# Substitutions in a nanobody directed at a Micrococcales DUF4194 protein

The nanobody (VHH) covers a surface of helices, strands and loops on a DUF4194 domain-containing protein from Micrococcales, where nonpolar side chains lie among charged ones. All structures and binding effects here are computed and await experimental testing.

Target sequence: MTASTETSFHHGMEAGPERRPDNTALWDGDTGTLRDASRRALVQLLRGPFLSAERHGHLWAALLNDESEIRSRLADAYLELVVDVESQLAFARNVRVPDTDAPKVMRSHPLTFMDTAMLLHLRQQLLHGDGRERVIVGKDEVADQLQVYRGATDSDPAGFAKRINSSWQKMVTYGILAATSTEDRFEVSAVLSLIFGADEIAAVQAEYRRLAARGTGDAEATAEDVAAHEEEDTA

Starting binder: QVQLQESGGGLVQAGGSLRLSCAASGSSGVILRMGWYRQAPGKQREFVAISPLFLLIYAGSVKGRFTISRDNAKNTVYLQMNSLEPEDTAVYYCNVFQGGQTYWGQGTQVTVSA

A model of the two together, with the target as the first chain:
């Protein structure tokens, strides 16, 4: 009798005035308060590099509905949520805490030669489309087009194929490429149009073609390792 | 209409370091891409480093020596230039790509003496 009354008191005070009663538990012992879709949006923001309506339509909707709660969760991880509604794009970035160094959670990604060559090729495919249709590519098709850069990497076929595979997987991981329902058919993200102009493509490609003509691809691996951890403190 | 203000150029001896800054103002949205180009006397403007979103892309001649970084709260991009050589002498321009257009700063002179 008295135990039931005391339990009721403590249960009632636990909720507080601003907490909504909601069944959000997904497993036994789950204390999370976000709905499943909003948790998945939070995870996508933590994994990075971005969340977009184009790539993550239902997560984008969940983010907009629960933005303040998701922003609060990211802040507990020393991350700032950036939402660009015009571009329908969101991402998390490292915070700057006044007078102290905050932990760096998000890392910058220096691109290798092959990563850059592939990225620019994919961006160029968006220019050659009519702007109204999805731009779809296949891995072998892209690898054939990138043969012009073979001199900047290992010249043997196995080494080149390995670099192509590595860069391809990065483009998929980043959301630059997304699998379609058809095997070996991938959609190129329109996000590349937001971050590269046509003149910029030409300038960077000209530099990379010069490097390929010299056969100097091995130097990139060392520079990539040196640069990786400093770029994240630009929050 | 984005406006860009570079600073941090100057004269430095070979082997030295400089840090360039470029602050962007007048943007109506998030700036997703900032970068650095340079133009030496008698040469075409060339790419140095660009940072689209979270990615980092460097020209081969500066990779390992130069580091691009951003302070997104201030819409500011930096270029840390280490191990400077006389061949790095140029006017350094920052740029921003936003809304389908590229915006350029006025440039800052970097001179590296032997």
């Amino acid at each position: 009798m008295t135990a039931s009354t005391e339990t009721s008191f403590h249960h009632g005070m636990e909720a507080g005035p601003e907490r909504r009663p909601d069944n959000t538990a997904l497993w036994d012992g789950d204390t999370g308060t976000l709905r499943d879709a909003s948790r998945r949006a939070l995870v996508q923001l933590l994994r990075g590099p971005f969340l977009s309506a184009e790539r993550h339509g239902h997560l984008w909707a969940a983010l907009l509905n629960d933005e303040s709660e998701i922003r609060s969760r990211l802040a507990d991880a020393y991350l700032e949520l950036v939402v660009d509604v015009e571009s329908q794009l969101a991402f998390a970035r490292n915070v700057r805490v006044p007078d102290t160094d905050a932990p760096k959670v998000m890392r910058s990604h220096p691109l290798t030669f092959m990563d850059t060559a592939m990225l620019l090729h994919l961006r160029q495919q968006l220019l050659h489309g009519d702007g109204r249709e999805r731009v779809i590519v296949g891995k072998d098709e892209v690898a054939d087009q990138l043969q012009v850069y073979r001199g900047a990497t290992d010249s043997d076929p196995a080494g080149f194929a390995k670099r192509i595979n590595s860069s391809w997987q990065k483009m998929v991981t980043y959301g630059i490429l997304a699998a379609t329902s058809t095997e070996d058919r991938f959609e190129v993200s329109a996000v590349l149009s937001l971050i590269f102009g046509a003149d910029e493509i030409a300038a960077v490609q000209a530099e990379y073609r010069r490097l390929a003509a010299r056969g100097t691809g091995d130097a990139e691996a060392t520079a990539e390792d040196v640069a990786a951890h400093e770029e994240e403190d630009t929050a | 209409q984005v406006q860009l203000q570079e600073s941090g150029g100057g004269l430095v001896q070979a082997g030295g370091s400089l840090r360039l800054s470029c602050a962007a103002s007048g943007s109506s949205g998030v700036i997703l891409r900032m970068g650095w180009y340079r133009q030496a006397p008698g040469k075409q403007r060339e790419f140095v480093a660009i940072s689209p979103l979270f990615l980092l892309i460097y020209a081969g001649s500066v990779k390992g020596r130069f580091t691009i970084s951003r302070d997104n709260a201030k819409n500011t991009v930096y270029l840390q230039m280490n191990s400077l050589e006389p061949e790095d002498t140029a006017v350094y321009y920052c740029n921003v790509f936003q809304g389908g257009q590229t915006y350029w700063g006025q440039g800052t002179q970097v001179t590296v003496s032997a």

Numbering is sequential along each chain and follows no antibody scheme. Substitutions are always in the binder, and each round modifies the best design so far, called the reference.

## Round 1. R33L and L53V

R33 in CDR1 forms a salt bridge with target E200, and L53 in CDR2 packs against target F50 and F91. Together, R33L and L53V are predicted to weaken binding greatly. No reliable pose emerges, so the effects of removing the charge and shortening the leucine cannot be separated.

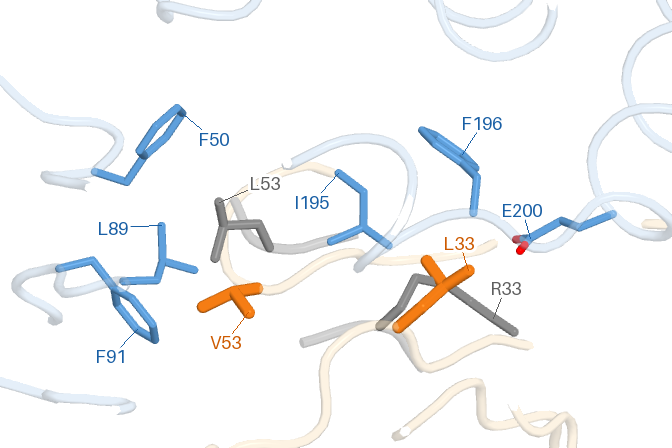
R33L and L53V, overlaid on the earlier pose near target F50, F91 and E200, with old side chains gray, new ones orange and target residues blue. Here and below, any dashes link polar atoms that lie close in one sampled model; only those that persist from model to model count as bonds in the text.

## Round 2. L55Y

L55 in CDR2 touches target L111. With L55Y in place, predicted binding is weaker than for the reference. The tyrosine also reaches target L119 and Y174, but the pose shifts and binder F54 stops packing against target H109. Its hydroxyl may suit this largely nonpolar site poorly.

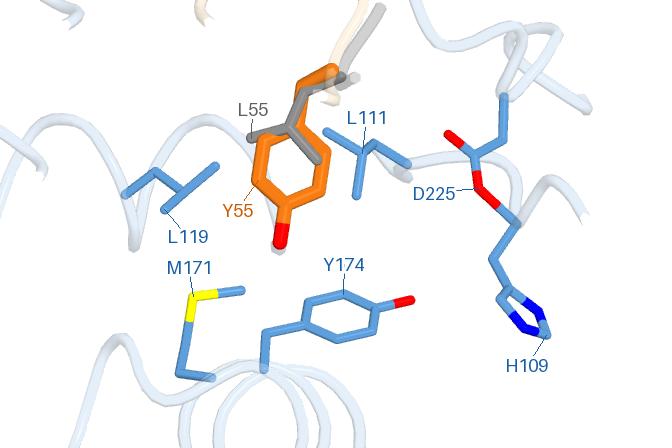
L55Y near target H109, L111, L119 and Y174.

## Round 3. I50P

I50 in CDR2 rests against target E200. The I50P mutant shows greatly diminished predicted binding. The complex cannot be modelled with confidence, perhaps because proline, which restricts the backbone and lacks an amide hydrogen, distorts the start of CDR2.

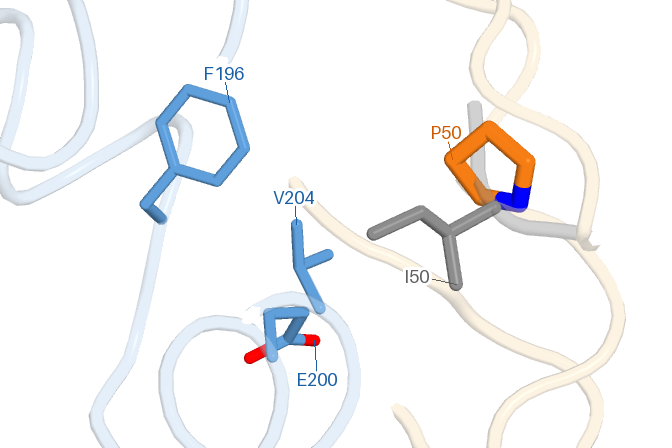
I50P near target F196, E200 and V204.

## Round 4. L55Y and L56R

L55 contacts target L111, while its CDR2 neighbor L56 packs against target S108 and P110 and makes backbone hydrogen bonds with H109 and L111. Once L55Y and L56R are introduced, the nanobody becomes a much weaker binder in the model. The pose shifts: Y55 touches target L111 and V226, and R56 bonds to the backbone of target E230 instead of the loop. The drop exceeds that for L55Y alone, suggesting that arginine adds a cost in this pairing.

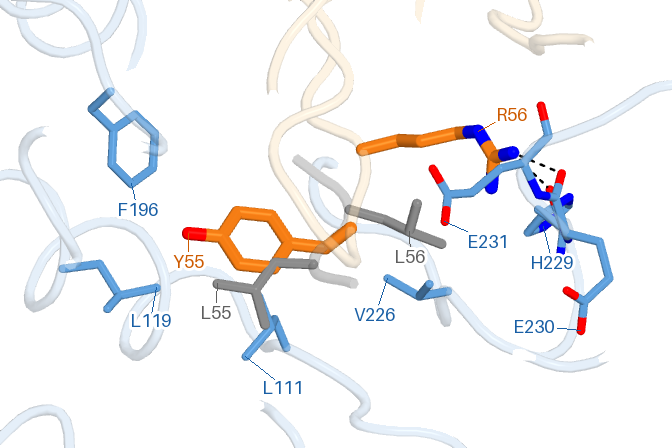
L55Y and L56R near target L111, V226 and E230.

## Round 5. F54L and F97Y

F54 in CDR2 contacts target P49, H109 and Y174, with a backbone hydrogen bond to H109, and F97 in CDR3 lies against target L194 through G197. Relative to the reference, F54L with F97Y seems to leave predicted complex formation about the same. L54 packs against target P49, F91 and R93 and loses the backbone bond, while Y97 keeps its packing and bonds to the backbone of target S193. Gains and losses may cancel.

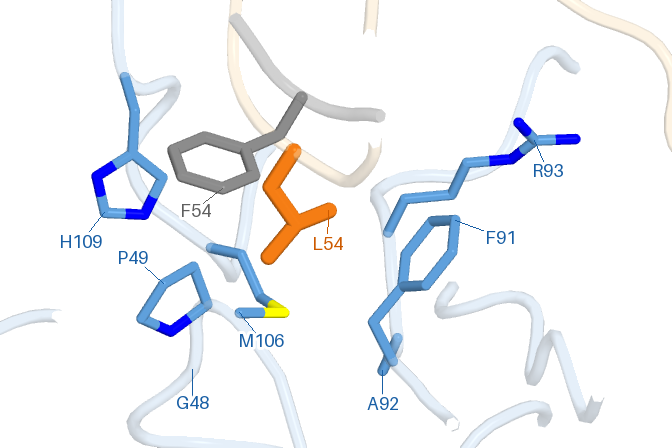
F54L near target P49, F91, R93 and H109.

## Round 6. L55M and L56K

L55 touches target L111, and L56 runs along the target loop from S108 to L111. The CDR2 pair L55M and L56K leaves predicted binding essentially as is. In a shifted pose, M55 reaches target L111 and L119, and K56 has no lasting contact. Extra packing by the flexible methionine, and a new hydrogen bond from binder N72 to target R93, may offset that loss.

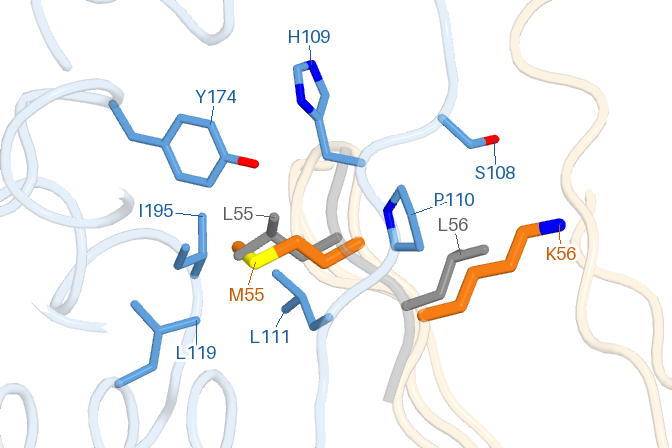
L55M and L56K near target S108 through L111 and L119.

## Round 7. L55F and T102S

L55 contacts target L111, whereas T102 in CDR3 has no persistent partner. With L55F and T102S in place, predicted binding is stronger, and this design becomes the reference. F55 packs against target H109, L111 and Y174, and binder V30 and F54 gain contact with target F91, although F54 stops packing on H109. S102 remains free. A nonpolar ring filling the site is the likelier explanation, but neither substitution is tested alone.

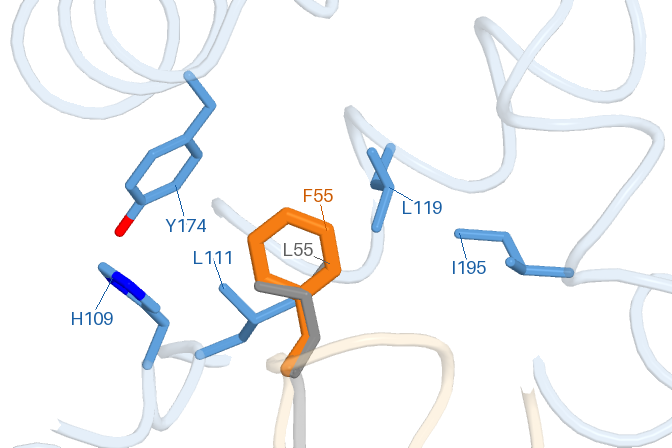
L55F near target H109, L111 and Y174.

## Round 8. I57N and Y58N

In CDR2, I57 packs against target L111, T116 and F196, and Y58 only grazes target Y208. In the I57N/Y58N mutant, predicted binding is sharply diminished. No dependable pose is found. A polar amide at 57 plausibly suits its mostly nonpolar partners badly, though losing Y58 may also matter.

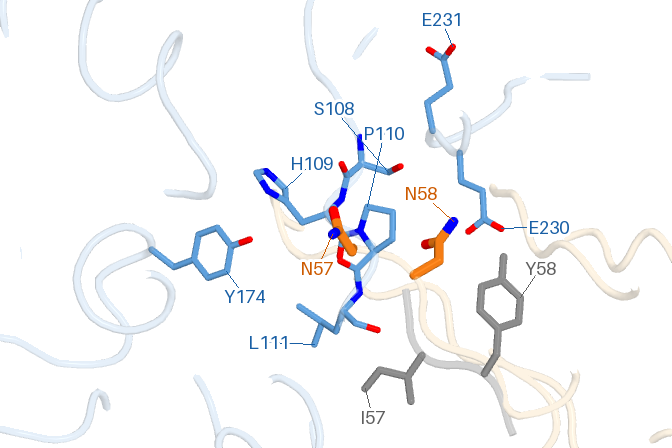
I57N and Y58N, overlaid on the earlier pose near target S108 through L111 and Y174.

## Round 9. V30M and I57M

V30 in CDR1 touches target V82, D84 and F91, and I57 meets target L111, T116 and F196. Once V30M and I57M are introduced, the nanobody is predicted to bind more weakly. M57 keeps the same partners, but M30 retains only V82. Binder F54 loses its backbone bond to target H109, and binder R70 lies near the like-charged target R93. Compact, branched side chains may seat these loops better.

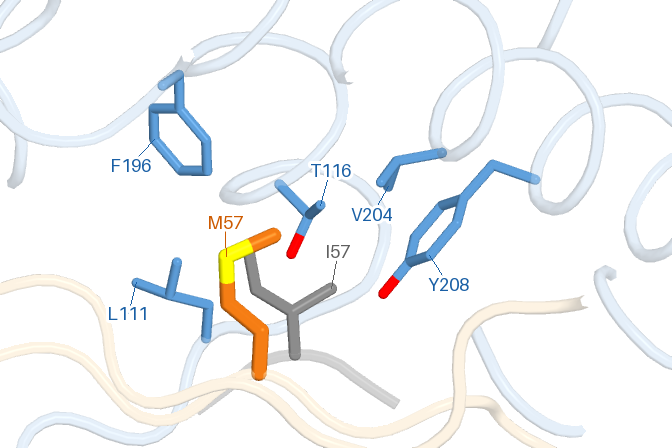
I57M near target L111, T116 and F196.

## Round 10. L32V and F55Y

L32 in CDR1 packs against target L89, F91, L194 and I195, and F55 against target H109, L111 and Y174. Relative to the reference, L32V with F55Y seems to strongly disfavor complex formation in the model. The binder cannot be placed reliably. Valine may be too short for its patch, and the tyrosine hydroxyl may again be unwelcome.

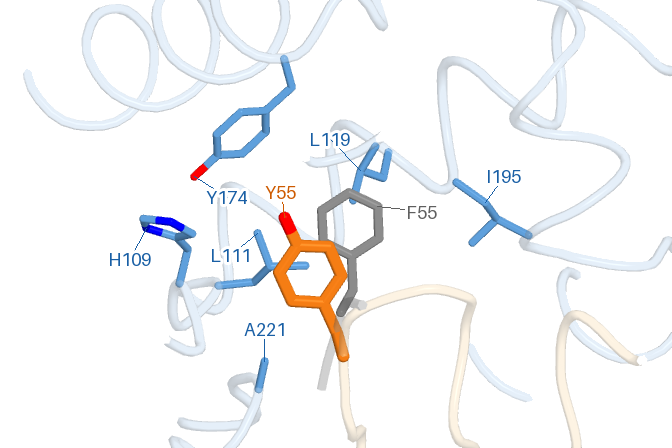
F55Y near target H109, L111 and Y174.

## Round 11. R33S and F54Q

R33 pairs with target E200, while F54 touches target P49 and F91 and bonds to H109 backbone to backbone. R33S and F54Q together strengthen predicted binding, and both carry forward into the new reference. S33 hydrogen bonds to the backbone of target I195, and Q54 to that of target P49 and A92, while keeping the H109 bond. Binder Y37 and F47 gain contact with target A203, and F55 with P49. Satisfying these backbone groups may outweigh the lost salt bridge, though the credit cannot be divided.

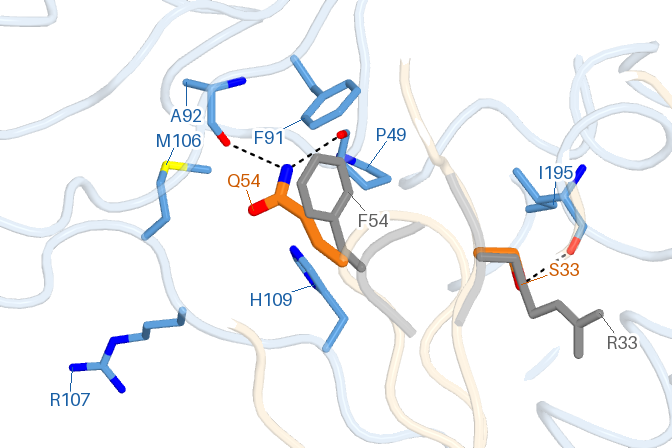
R33S and F54Q near target P49, A92, H109 and I195.

## Round 12. L32F

L32 now touches target L89, F91 and I195. With L32F in place, predicted binding is about the same, and the reference keeps its leucine. The ring adds target D84, S87 and L194, so there appears to be room for it, but the extra contact brings no evident benefit.

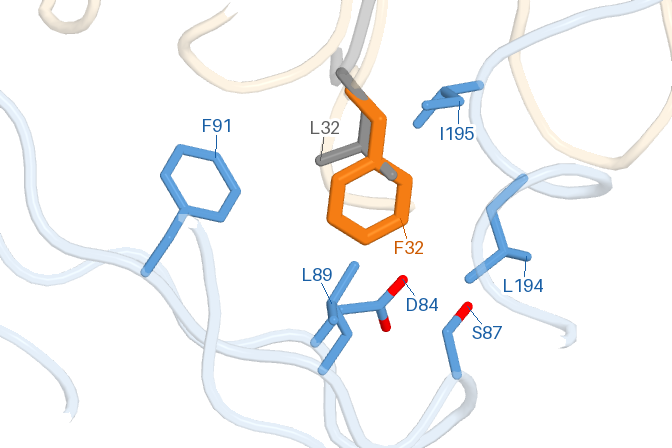
L32F near target D84, S87, L89, F91, L194 and I195.

## Round 13. S33V and S102K

S33 bonds to the backbone of target I195, and S102 lightly brushes target D199 and E200. The S33V/S102K mutant has diminished predicted binding. K102 forms a salt bridge with D199, but V33 only packs against I195, and binder Y37 leaves target A203. An exposed ion pair may not repay the lost hydrogen bond.

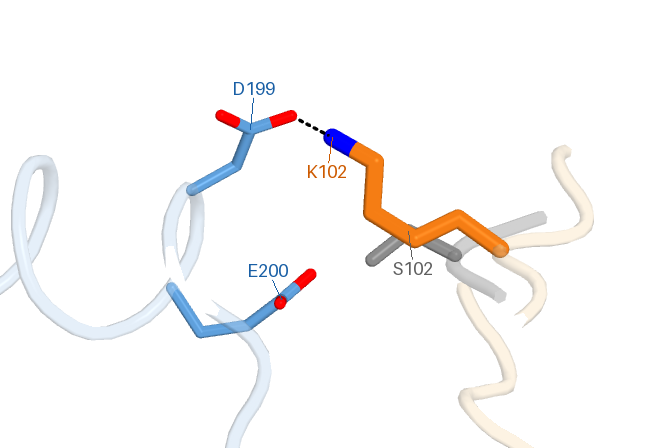
S102K beside target D199 and E200.

## Round 14. F55I and L56A

F55 contacts target P49, H109, L111 and Y174, and L56 packs against target S108 and P110 while bonding to the H109 and L111 backbone. Once F55I and L56A are introduced, the modelled nanobody becomes a weaker binder. I55 touches only L111, and A56 keeps only the L111 backbone bond. The smaller pair probably leaves the site underfilled.

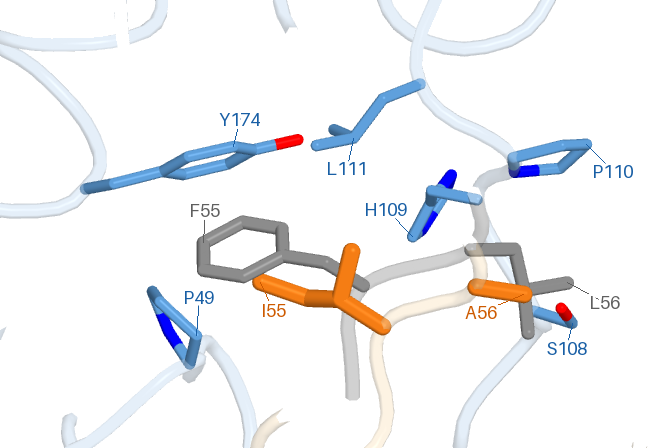
F55I and L56A near target P49, S108 through L111 and Y174.

## Round 15. F55G

F55 sits among target P49, H109, L111 and Y174. Relative to the reference, F55G seems to disfavor predicted complex formation. Glycine makes only marginal contact with H109, and binder Q54 loses its backbone bond to that residue. This single substitution suggests that the ring both fills the site and steadies CDR2.

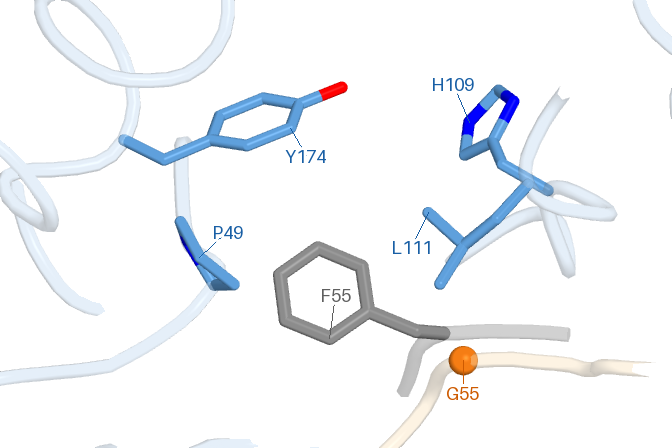
F55G near target P49, H109, L111 and Y174.

## Round 16. P52L

P52 in CDR2 packs against target I195 and F196. P52L strengthens predicted binding and becomes the reference. L52 keeps both partners and adds target E200. Binder I50 gains contact with E200, and F55 with target I176 and I195, although I57 and F97 leave F196 and S33 no longer packs on I195. A longer side chain and freer backbone may let CDR2 settle more closely.

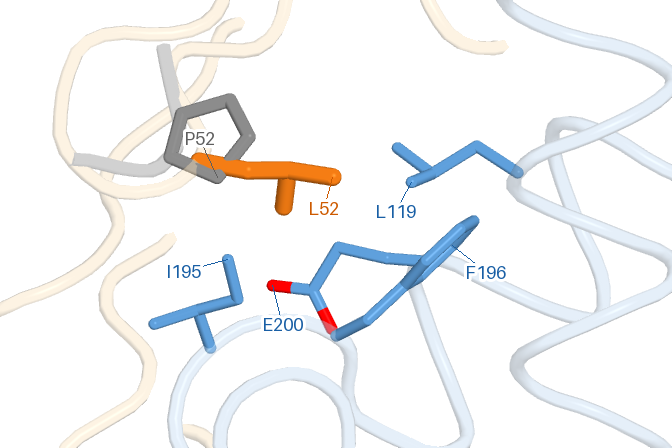
P52L near target I195, F196 and E200.

## The final design and what the target favors

The best design overall carries R33S, P52L, F54Q, L55F and T102S. It is predicted to bind far better than the starting nanobody, with a confidently modelled interface.

Final binder: QVQLQESGGGLVQAGGSLRLSCAASGSSGVILSMGWYRQAPGKQREFVAISLLQFLIYAGSVKGRFTISRDNAKNTVYLQMNSLEPEDTAVYYCNVFQGGQSYWGQGTQVTVSA

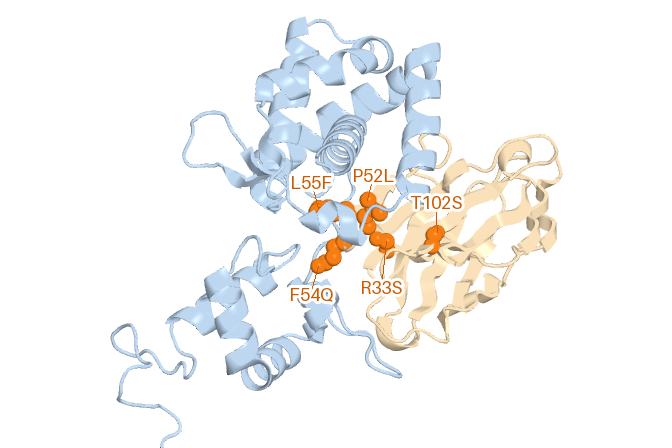
The final complex, with the target pale blue, the binder pale orange and side chains that differ from the start as orange spheres.

The predictions favor a nonpolar core carried largely by CDR2: phenylalanine at 55 against target H109, L111 and Y174, leucine at 52 against I195 and F196, and the retained I50, L53 and I57. Binder L32 and F97 cover target L194 and I195, with phenylalanine also tolerated at 32, and framework Y37 and F47 meet the target helix around A203.

Around this core, they favor neutral polar side chains that bond to the target backbone, namely serine at 33 and glutamine at 54, which are supported as a pair. Binder positions 54 and 56 add backbone pairing with target H109 and L111.

The models argue against proline at 50 and tyrosine or glycine at 55. Less certainly, because they appear only in pairs, they disfavor valine at 32 or 53, nonpolar residues at 33, arginine at 56 and asparagine at 57. Extra contacts or a new salt bridge do not by themselves ensure tighter predicted binding.